# Reworking a minibinder against a PqqD family protein

The surface this binder covers has two parts: a small beta sheet with an exposed edge, and a neighboring patch of helices lined with hydrophobic side chains. It belongs to a PqqD family protein from Acidobacteriota. The 85-residue minibinder lays a short strand along the sheet's edge, rests two helices on its face, and reaches the helical patch with a loop.

Target sequence: MHEPRLVPQKDIVYTDFQGTGGILVDLNTKQYYQLNETGSIIWRSLENGSSVGDIVSEIKRIYEVSDEHAQASVEKLLSTLESKKLLQRSSS

Starting binder: SKLLLETFKFINRVYDYLDSQGDKDLANILNGKKMKDPEKNPEKALMRVQIEELKDLAKDPNVPKEMRKEAKELAKALKKELKAQ

In silico complex, binder last:
Amino acid sequence: MHEPRLVPQKDIVYTDFQGTGGILVDLNTKQYYQLNETGSIIWRSLENGSSVGDIVSEIKRIYEVSDEHAQASVEKLLSTLESKKLLQRSSS
Amino acid sequence: SKLLLETFKFINRVYDYLDSQGDKDLANILNGKKMKDPEKNPEKALMRVQIEELKDLAKDPNVPKEMRKEAKELAKALKKELKAQ
């Protein structure tokens, strides 16, 4: 299967705020974004090459929520990150 | 800085509150504000952005009065720290 992976865009700087979440600075646009704790977990998982399925499983485990809730939350954040051009698709 | 972390936590608390008034989103991302010279002085650039966000929150009628008051106090504290640098 050759489905592209979602990975961080180049020149996006992540700064962690002691596990309470983090910030993203896009050096291409100079835009600043603030992630809550869950958003930070998702971002760091993407940095580590996790698949969307693995991310959903991790969120479900951490928050003890339904498959549907975890899936919807992850997909919504990923869609937002992609629309802001903070992600790219990799065929590797 | 301790004040940057306090402000970060406060902003997230406000948006968690606002989110609970609608759809429950486990993960949130705030729309970005433009930073001035983030590569040159990232801490000052962050302070400036946090001040702008706090000023927006202080004027937002959907934000509870006590949170709007805290936003004003944090913005004042950040402005003071920024000026001292």
């Amino acid at each position: 299967m050759h489905e592209p992976r979602l990975v961080p865009q180049k020149d996006i700087v992540y700064t962690d705020f002691q596990g309470t979440g983090g910030i993203l600075v896009d050096l291409n646009t100079k835009q600043y974004y603030q992630l809550n704790e869950t958003g930070s977990i998702i971002w760091r998982s993407l940095e580590n090459g996790s698949s969307v399925g693995d991310i959903v499983s991790e969120i479900k485990r951490i928050y003890e929520v339904s498959d549907e809730h975890a899936q919807a939350s992850v997909e919504k954040l990923l869609s937002t990150l992609e629309s802001k051009k903070l992600l790219q698709r990799s065929s590797s | 800085s301790k004040l940057l972390l306090e402000t970060f936590k406060f902003i997230n608390r406000v948006y968690d509150y606002l989110d609970s008034q609608g759809d429950k989103d486990l993960a949130n991302i705030l729309n970005g504000k433009k930073m001035k010279d983030p590569e040159k002085n990232p801490e000052k650039a962050l302070m400036r952005v946090q001040i702008e966000e706090l000023k927006d929150l202080a004027k937002d009628p959907n934000v509870p009065k006590e949170m709007r008051k805290e936003a004003k106090e944090l913005a004042k504290a950040l402005k003071k720290e920024l000026k001292a640098q």

Every verdict on binding here comes from a predicted complex, so structures and outcomes alike are computed rather than measured. Each trial makes one replacement in the binder and compares the result with the parent, the best design so far.

## K34E

Is K34E a gain, a loss, or a wash? A predicted loss. Binder K34 sits in the loop just after the strand and lies against target K30. Glutamate might seem a natural partner for that lysine, but it only grazes target K30 and Q31. Binder N12 gains a hydrogen bond to the backbone of target L35, apparently too little to compensate. The parent keeps K34.

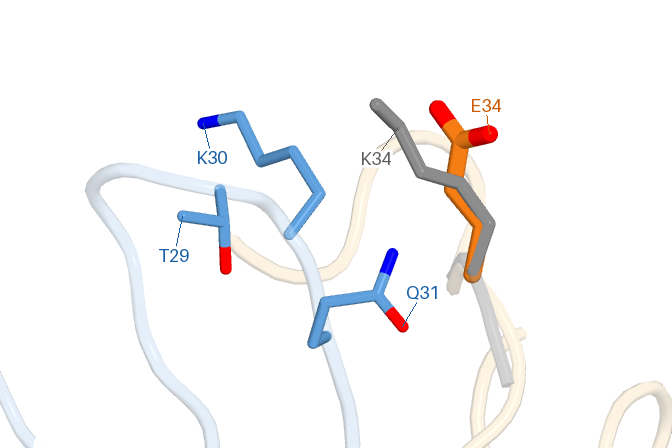
K34E beside target T29, K30 and Q31, with the old side chain in gray, the new one in orange and target residues in blue. Dashes in these pictures mark polar contacts in a single prediction; only those that persist from model to model count as bonds in the text.

## K34T

Does K34T make the binder hold the target better? No, it is predicted to bind worse. Threonine forms a hydrogen bond to target Q31 but gives up the contact with target K30. Both shorter residues fall behind, which suggests that lysine's long hydrocarbon stem is useful as a packing surface here.

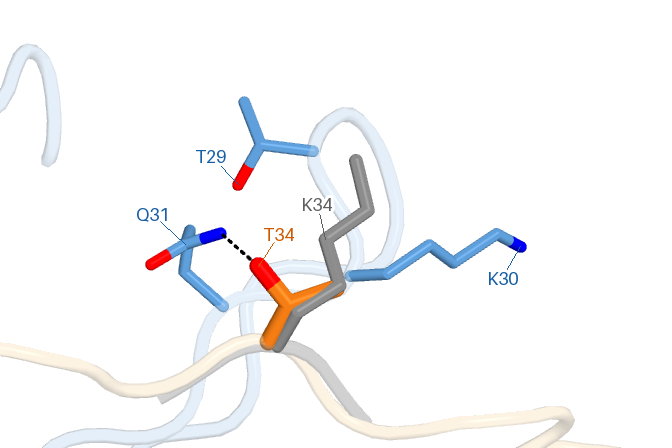
K34T with target T29, K30 and Q31.

## L30I

Does L30I bring stronger binding than the parent's? No, modelled binding is about the same. This binder strand residue shares a backbone hydrogen bond with target Q34 and also rests against it. Isoleucine, a hydrophobic residue of the same size, preserves both interactions and adds none, so L30 stays.

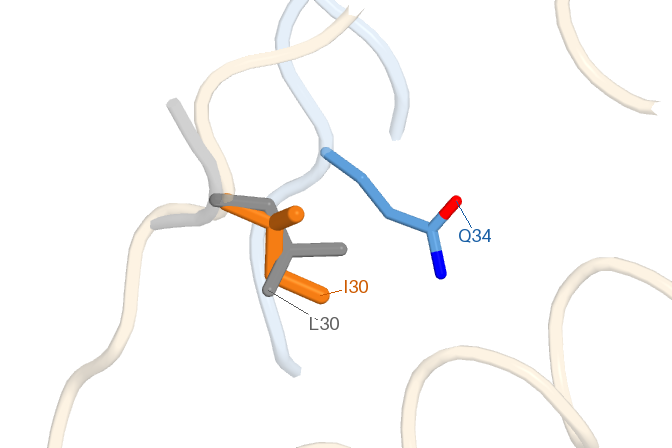
L30I next to target Q34.

## V49N

Is V49N likely to reinforce the interaction? No, it is expected to undermine it. V49, in the binder's second helix, meets the aromatic side chain of target Y32. Asparagine still reaches it, but binder L46 loses its own contact with that tyrosine, while binder F8 and I11 part from target T20 and Q34, respectively. A polar amide may fit poorly here and unsettle the packing of both helices.

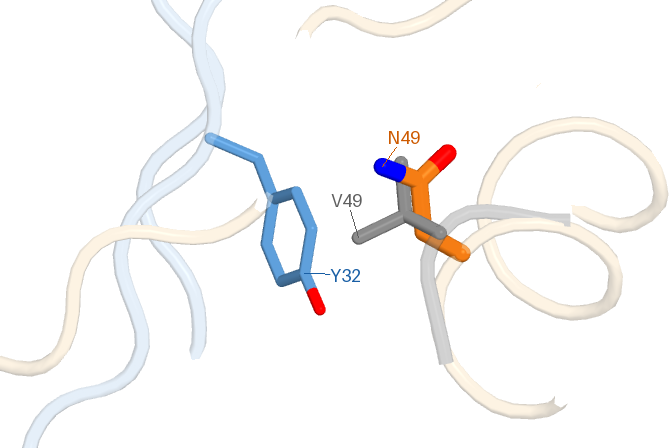
V49N next to target Y32.

## F8N

Gain, loss, or wash for F8N? A large predicted loss. F8, in the binder's first helix, nestles among target F17, T20, G21, G22, I23 and Q34. With asparagine in its place, the binder can no longer be positioned reliably on the target, so there are no new contacts to read. Glycines leave room for a broad ring to lie close to the backbone, and a small polar side chain probably cannot fill that space.

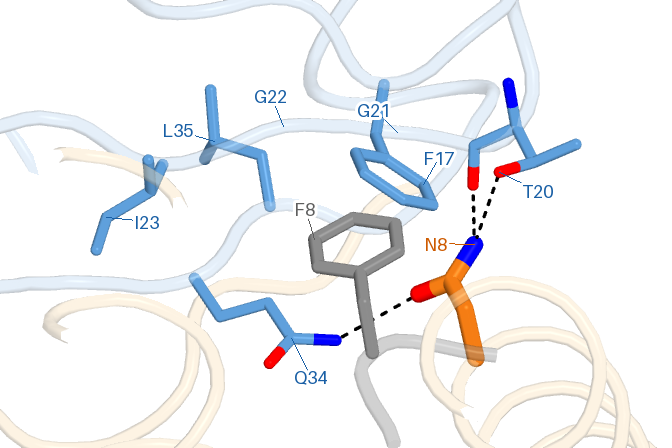
F8N among target F17, T20, G21, G22, I23, Q34 and L35.

## K36P

Does the binder do better with K36P? No, computed binding is weaker. Neither lysine nor proline makes a lasting contact with the target from this loop position, so the contacts do not explain the result. One possibility is that proline's restricted backbone disturbs a loop whose other residues do touch the target.

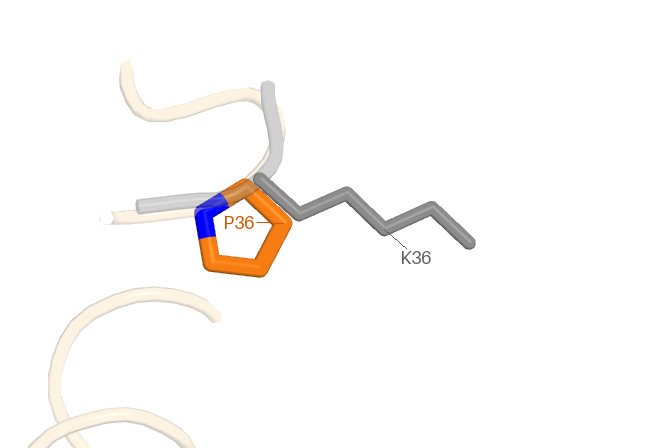
K36P, with no target residue close enough to be drawn.

## L46F

Does L46F give a tighter complex than the parent? No, the prediction roughly matches the parent's. From the second helix, binder L46 touches target I23 and Y32. Phenylalanine keeps both and extends to target F17, while binder I11 loses contact with target Q34. The gain and loss may cancel, and the starting design remains the parent.

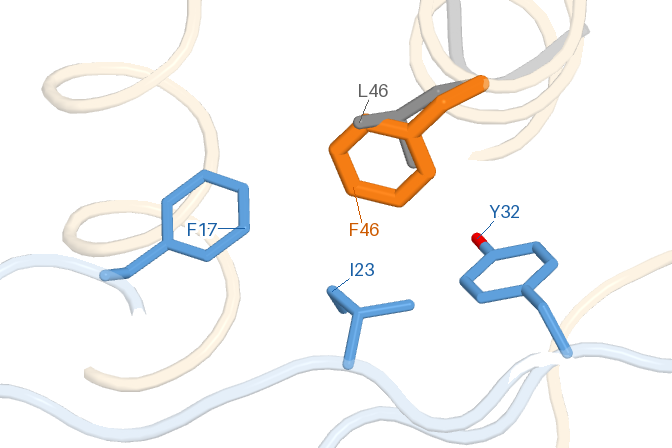
L46F with target F17, I23 and Y32.

## V49A

Is the interaction likely to be strengthened by V49A? Yes, it is predicted to be stronger. Alanine still touches target Y32, and binder P38 picks up a contact with target L27. Unlike asparagine, alanine is both nonpolar and clearly smaller than valine, so it may let the binder settle more comfortably over the tyrosine. V49A is carried forward as the new parent.

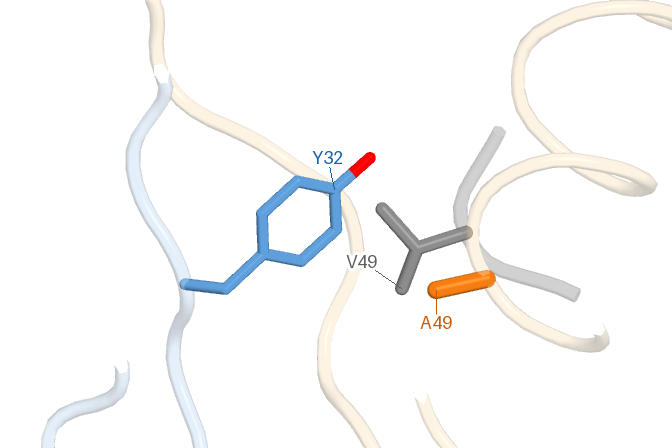
V49A beside target Y32.

## N31G

Does N31G come out as a gain, a loss, or a wash? A large loss in predicted binding. N31, in the binder's strand, leans on target Y33 and hydrogen-bonds to target K84, linking the sheet to a helix. Glycine does neither, only brushing target Y32 and Y33. Binder K33 and K34 gain hydrogen bonds to the target's backbone, but these do not appear to replace the side chain. Glycine may also make the strand too flexible.

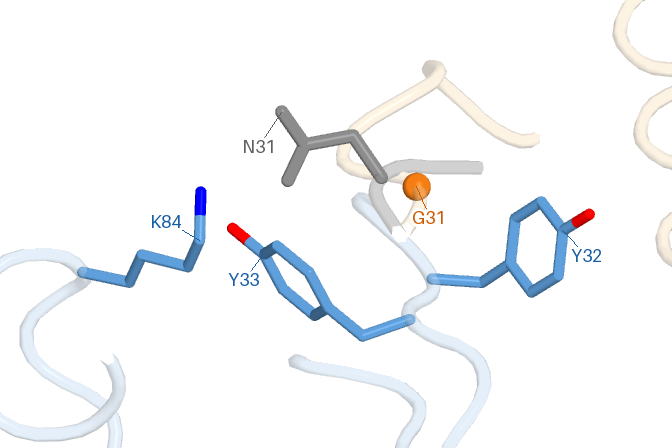
N31G with target Y32, Y33 and K84.

## Q50Y

Does Q50Y help the binder grip the target? Yes, predicted binding goes up. Binder Q50, in the second helix, hardly reaches target I23 and Y32. Tyrosine settles against target Y32 and hydrogen-bonds to target Q34, a plausible fit for an aromatic ring with a polar tip. Elsewhere, binder L4 gains target F17 and binder L46 lets go of target I23. The parent now carries V49A and Q50Y.

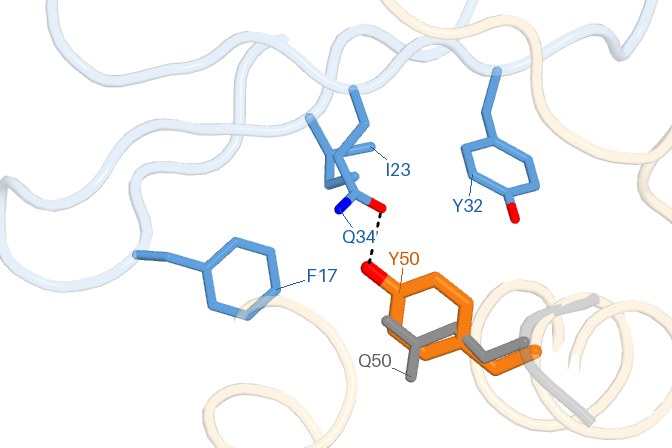
Q50Y among target F17, I23, Y32 and Q34.

## K33R

Does K33R produce stronger binding than this parent's? No, computed binding is essentially level. At the end of the binder's strand, lysine and arginine alike only skim target K30, Q31 and Y32. Binder L26 trades target H69 for Y63, but exchanging one long positive side chain for another seems to matter little. K33 stays.

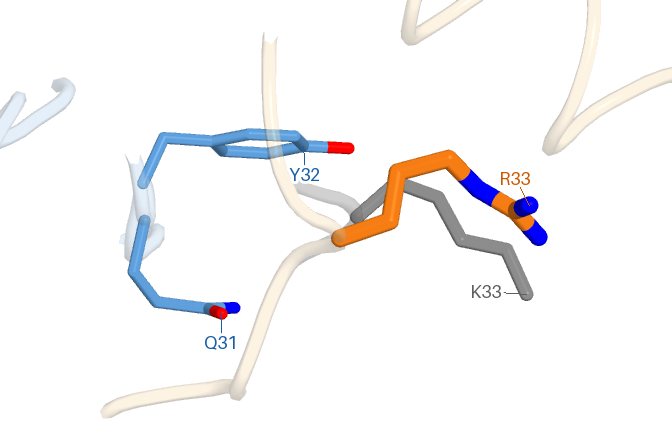
K33R near target Q31 and Y32.

## N31G with Y50 in place

Is N31G likely to reinforce the interaction now that the parent has Y50? No, it is predicted to weaken it. The binder again loses this side chain's contact with target Y33 and its hydrogen bond to target K84, and binder I29 also parts from that lysine. The same hydrogen bonds to the target's backbone appear as before. The penalty is less severe this time, but both parents favor asparagine.

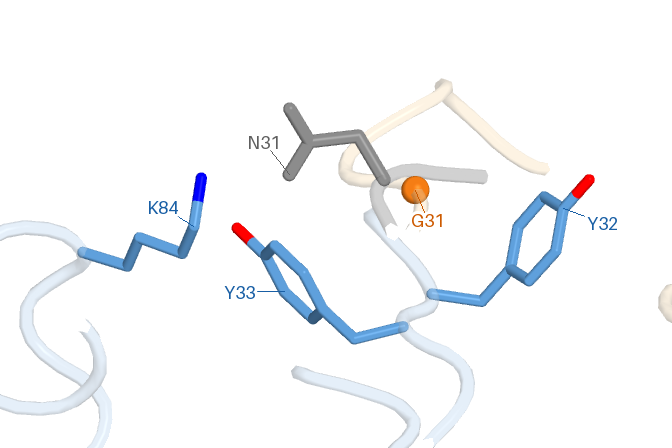
N31G beside target Y32, Y33 and K84.

## A49M

A quick check on A49M: gain, loss, or wash? A large computed loss. Methionine touches target Y32 just as alanine does, but binder L5 loses target Q18, and the backbone of binder G32 loses its hydrogen bond to target Q31. Together with alanine's advantage over valine, this suggests a tight space where a long side chain pushes other contacts out of line.

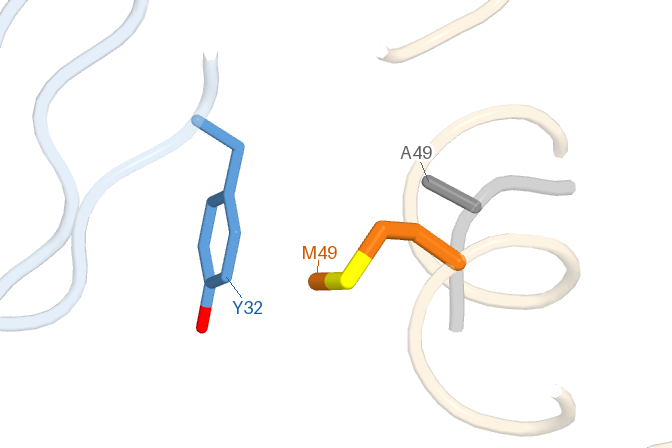
A49M next to target Y32.

## G32F

Does G32F make for better binding? No, predicted binding is far worse. Binder G32 uses its backbone to hydrogen-bond with target Q31 and Y32. Phenylalanine keeps the second bond and adds packing against target Y32 and Q34, but loses the first. Although some contacts form around the helical patch, binder L4, L5 and I29 separate from target F17, Q18 and K84, respectively. The ring probably acts as a wedge that shifts the binder.

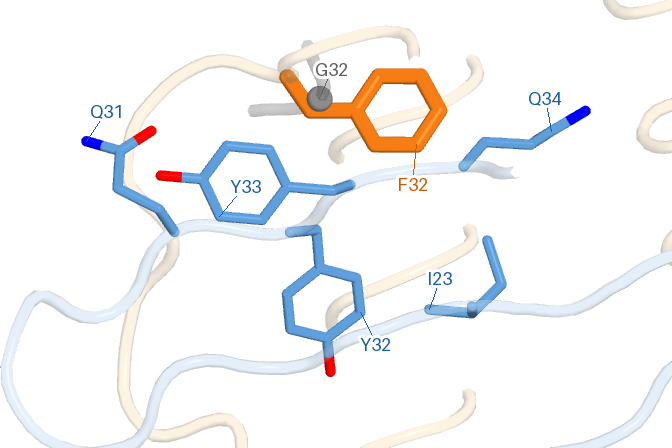
G32F among target I23, Q31, Y32, Y33 and Q34.

## D60N

Does D60N lead to stronger binding than the parent's? No, the two are predicted to bind about equally. This binder loop position has no persistent target contact with either residue. Removing a charge away from the interface appears to have little effect, and D60 stays.

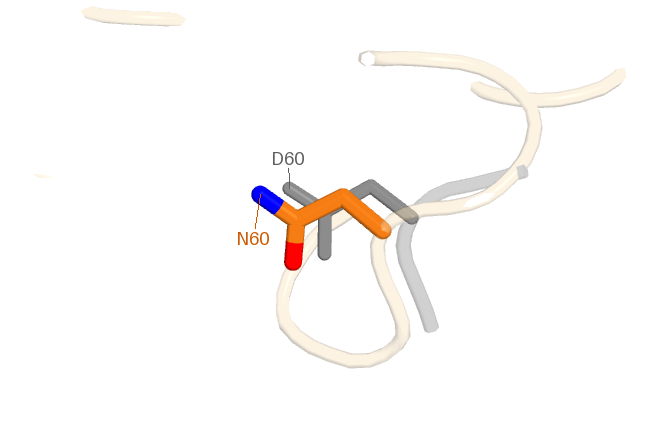
D60N, with no target residue near enough to show.

## K9A

Is K9A likely to firm up the interaction? No, it is expected to leave it much as it is. K9, in the binder's first helix, touches target T20. Alanine drops that contact, and binder L4 slips away from target F17. Neither contact seems essential, but with nothing gained the parent keeps K9.

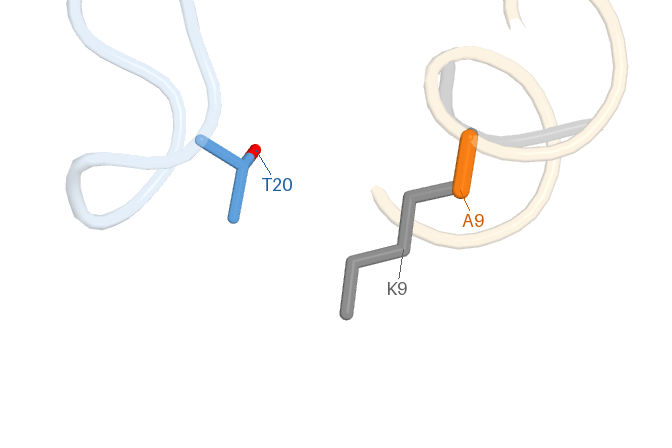
K9A near target T20.

## M35Y

Is M35Y a gain, a loss, or a wash? A large modelled loss. Binder M35, in the loop after the strand, fits against target V25 and Y32 while its backbone pairs with target K30. Tyrosine keeps the backbone bond and the V25 contact but leans on target K30 instead of Y32. Binder P38 also loses target V25 and L27, and binder E39 loses its salt bridge to target K30. A flexible methionine seems to fit where a rigid ring displaces the loop.

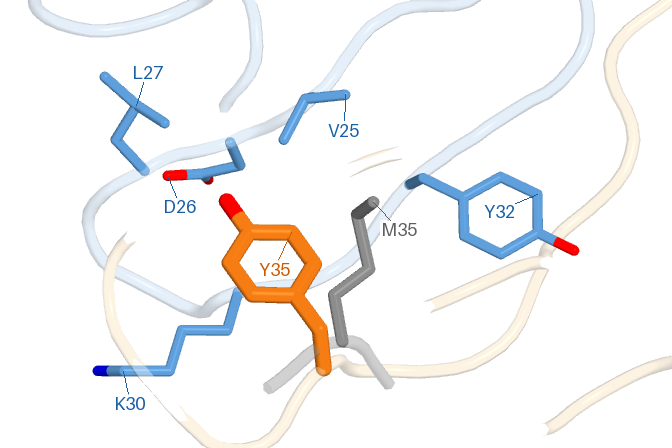
M35Y among target V25, D26, L27, K30 and Y32.

## A49G

Does A49G improve the hold on the target? No, predicted binding stays about the same. Alanine's packing against target Y32 gives way to a hydrogen bond from the binder's backbone. The loop after the binder's strand gains contacts, while binder L4 and N31 lose target F17 and Y33, respectively. This fits a site that mainly needs a small residue, and the parent keeps A49.

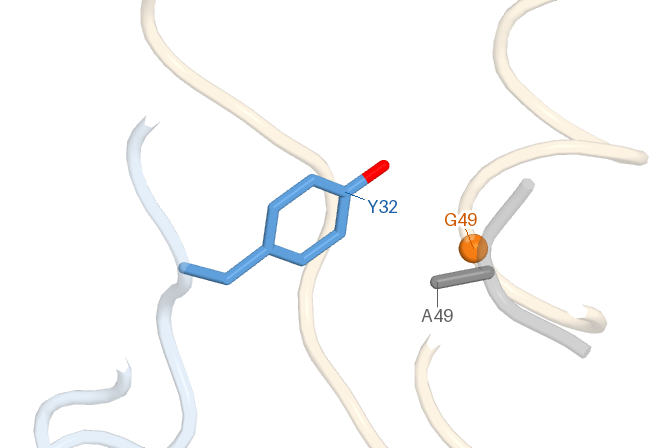
A49G beside target Y32.

## L26N

Does L26N bring about stronger binding than the parent's? No, modelled binding weakens. Binder L26 tucks against target V65, H69 and S73, while its backbone hydrogen-bonds to target N36 and T38. Asparagine loses all of this and merely grazes target K76. Binder A27 also gives up target T38 and L77, which binder N28 takes over. The loop appears to rearrange without its hydrophobic anchor, and L26 stays.

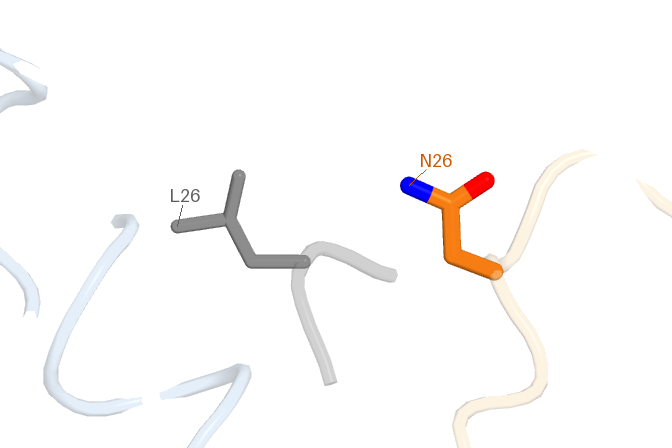
L26N, with the old binder laid onto the new pose and no target residue close enough to be drawn.

## The final design

The best design overall carries V49A and Q50Y, neighbors in the second helix. Its modelled interface is confident, and it is predicted to bind far better than the starting design.

Final binder: SKLLLETFKFINRVYDYLDSQGDKDLANILNGKKMKDPEKNPEKALMRAYIEELKDLAKDPNVPKEMRKEAKELAKALKKELKAQ

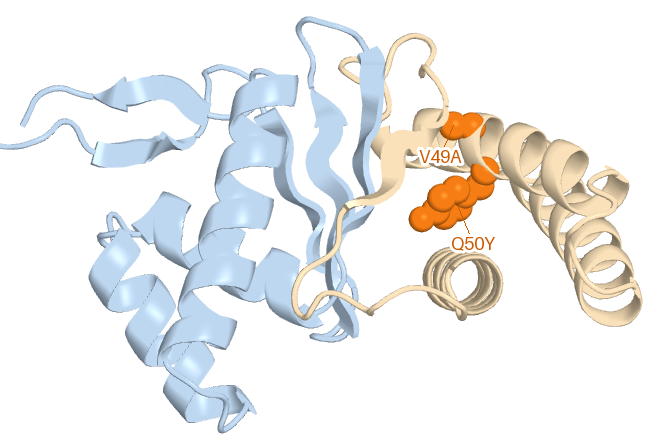
The whole final complex, with the target in pale blue, the binder in pale orange and the side chains changed by V49A and Q50Y as orange spheres.

## What this target wants from a binder

Along the sheet's edge, the predictions favor a strand that pairs its backbone with target Y32 and Q34. Binder position 30 accepts leucine or isoleucine, position 31 does best with an asparagine that reaches target Y33 and K84, and position 32 strongly prefers glycine to a bulky ring.

On the sheet's face, they favor a close fit around target Y32: a flexible methionine at binder position 35, leucine or phenylalanine at 46, alanine or glycine at 49, and a tyrosine at 50 that also hydrogen-bonds to target Q34. Hydrophobic anchors complete the interface, with binder F8 over target G21 and G22 and binder L26 on the helical patch.

The predictions argue against asparagine at either anchor or at binder position 49, extra bulk at 32, 35 or 49, glycine at 31, glutamate or threonine in place of K34, and proline at 36. The replacements tried at binder positions 9, 33 and 60 make little difference. Throughout, a new contact is worth weighing against what it displaces, because on this surface a side chain can touch the target and still lower predicted binding.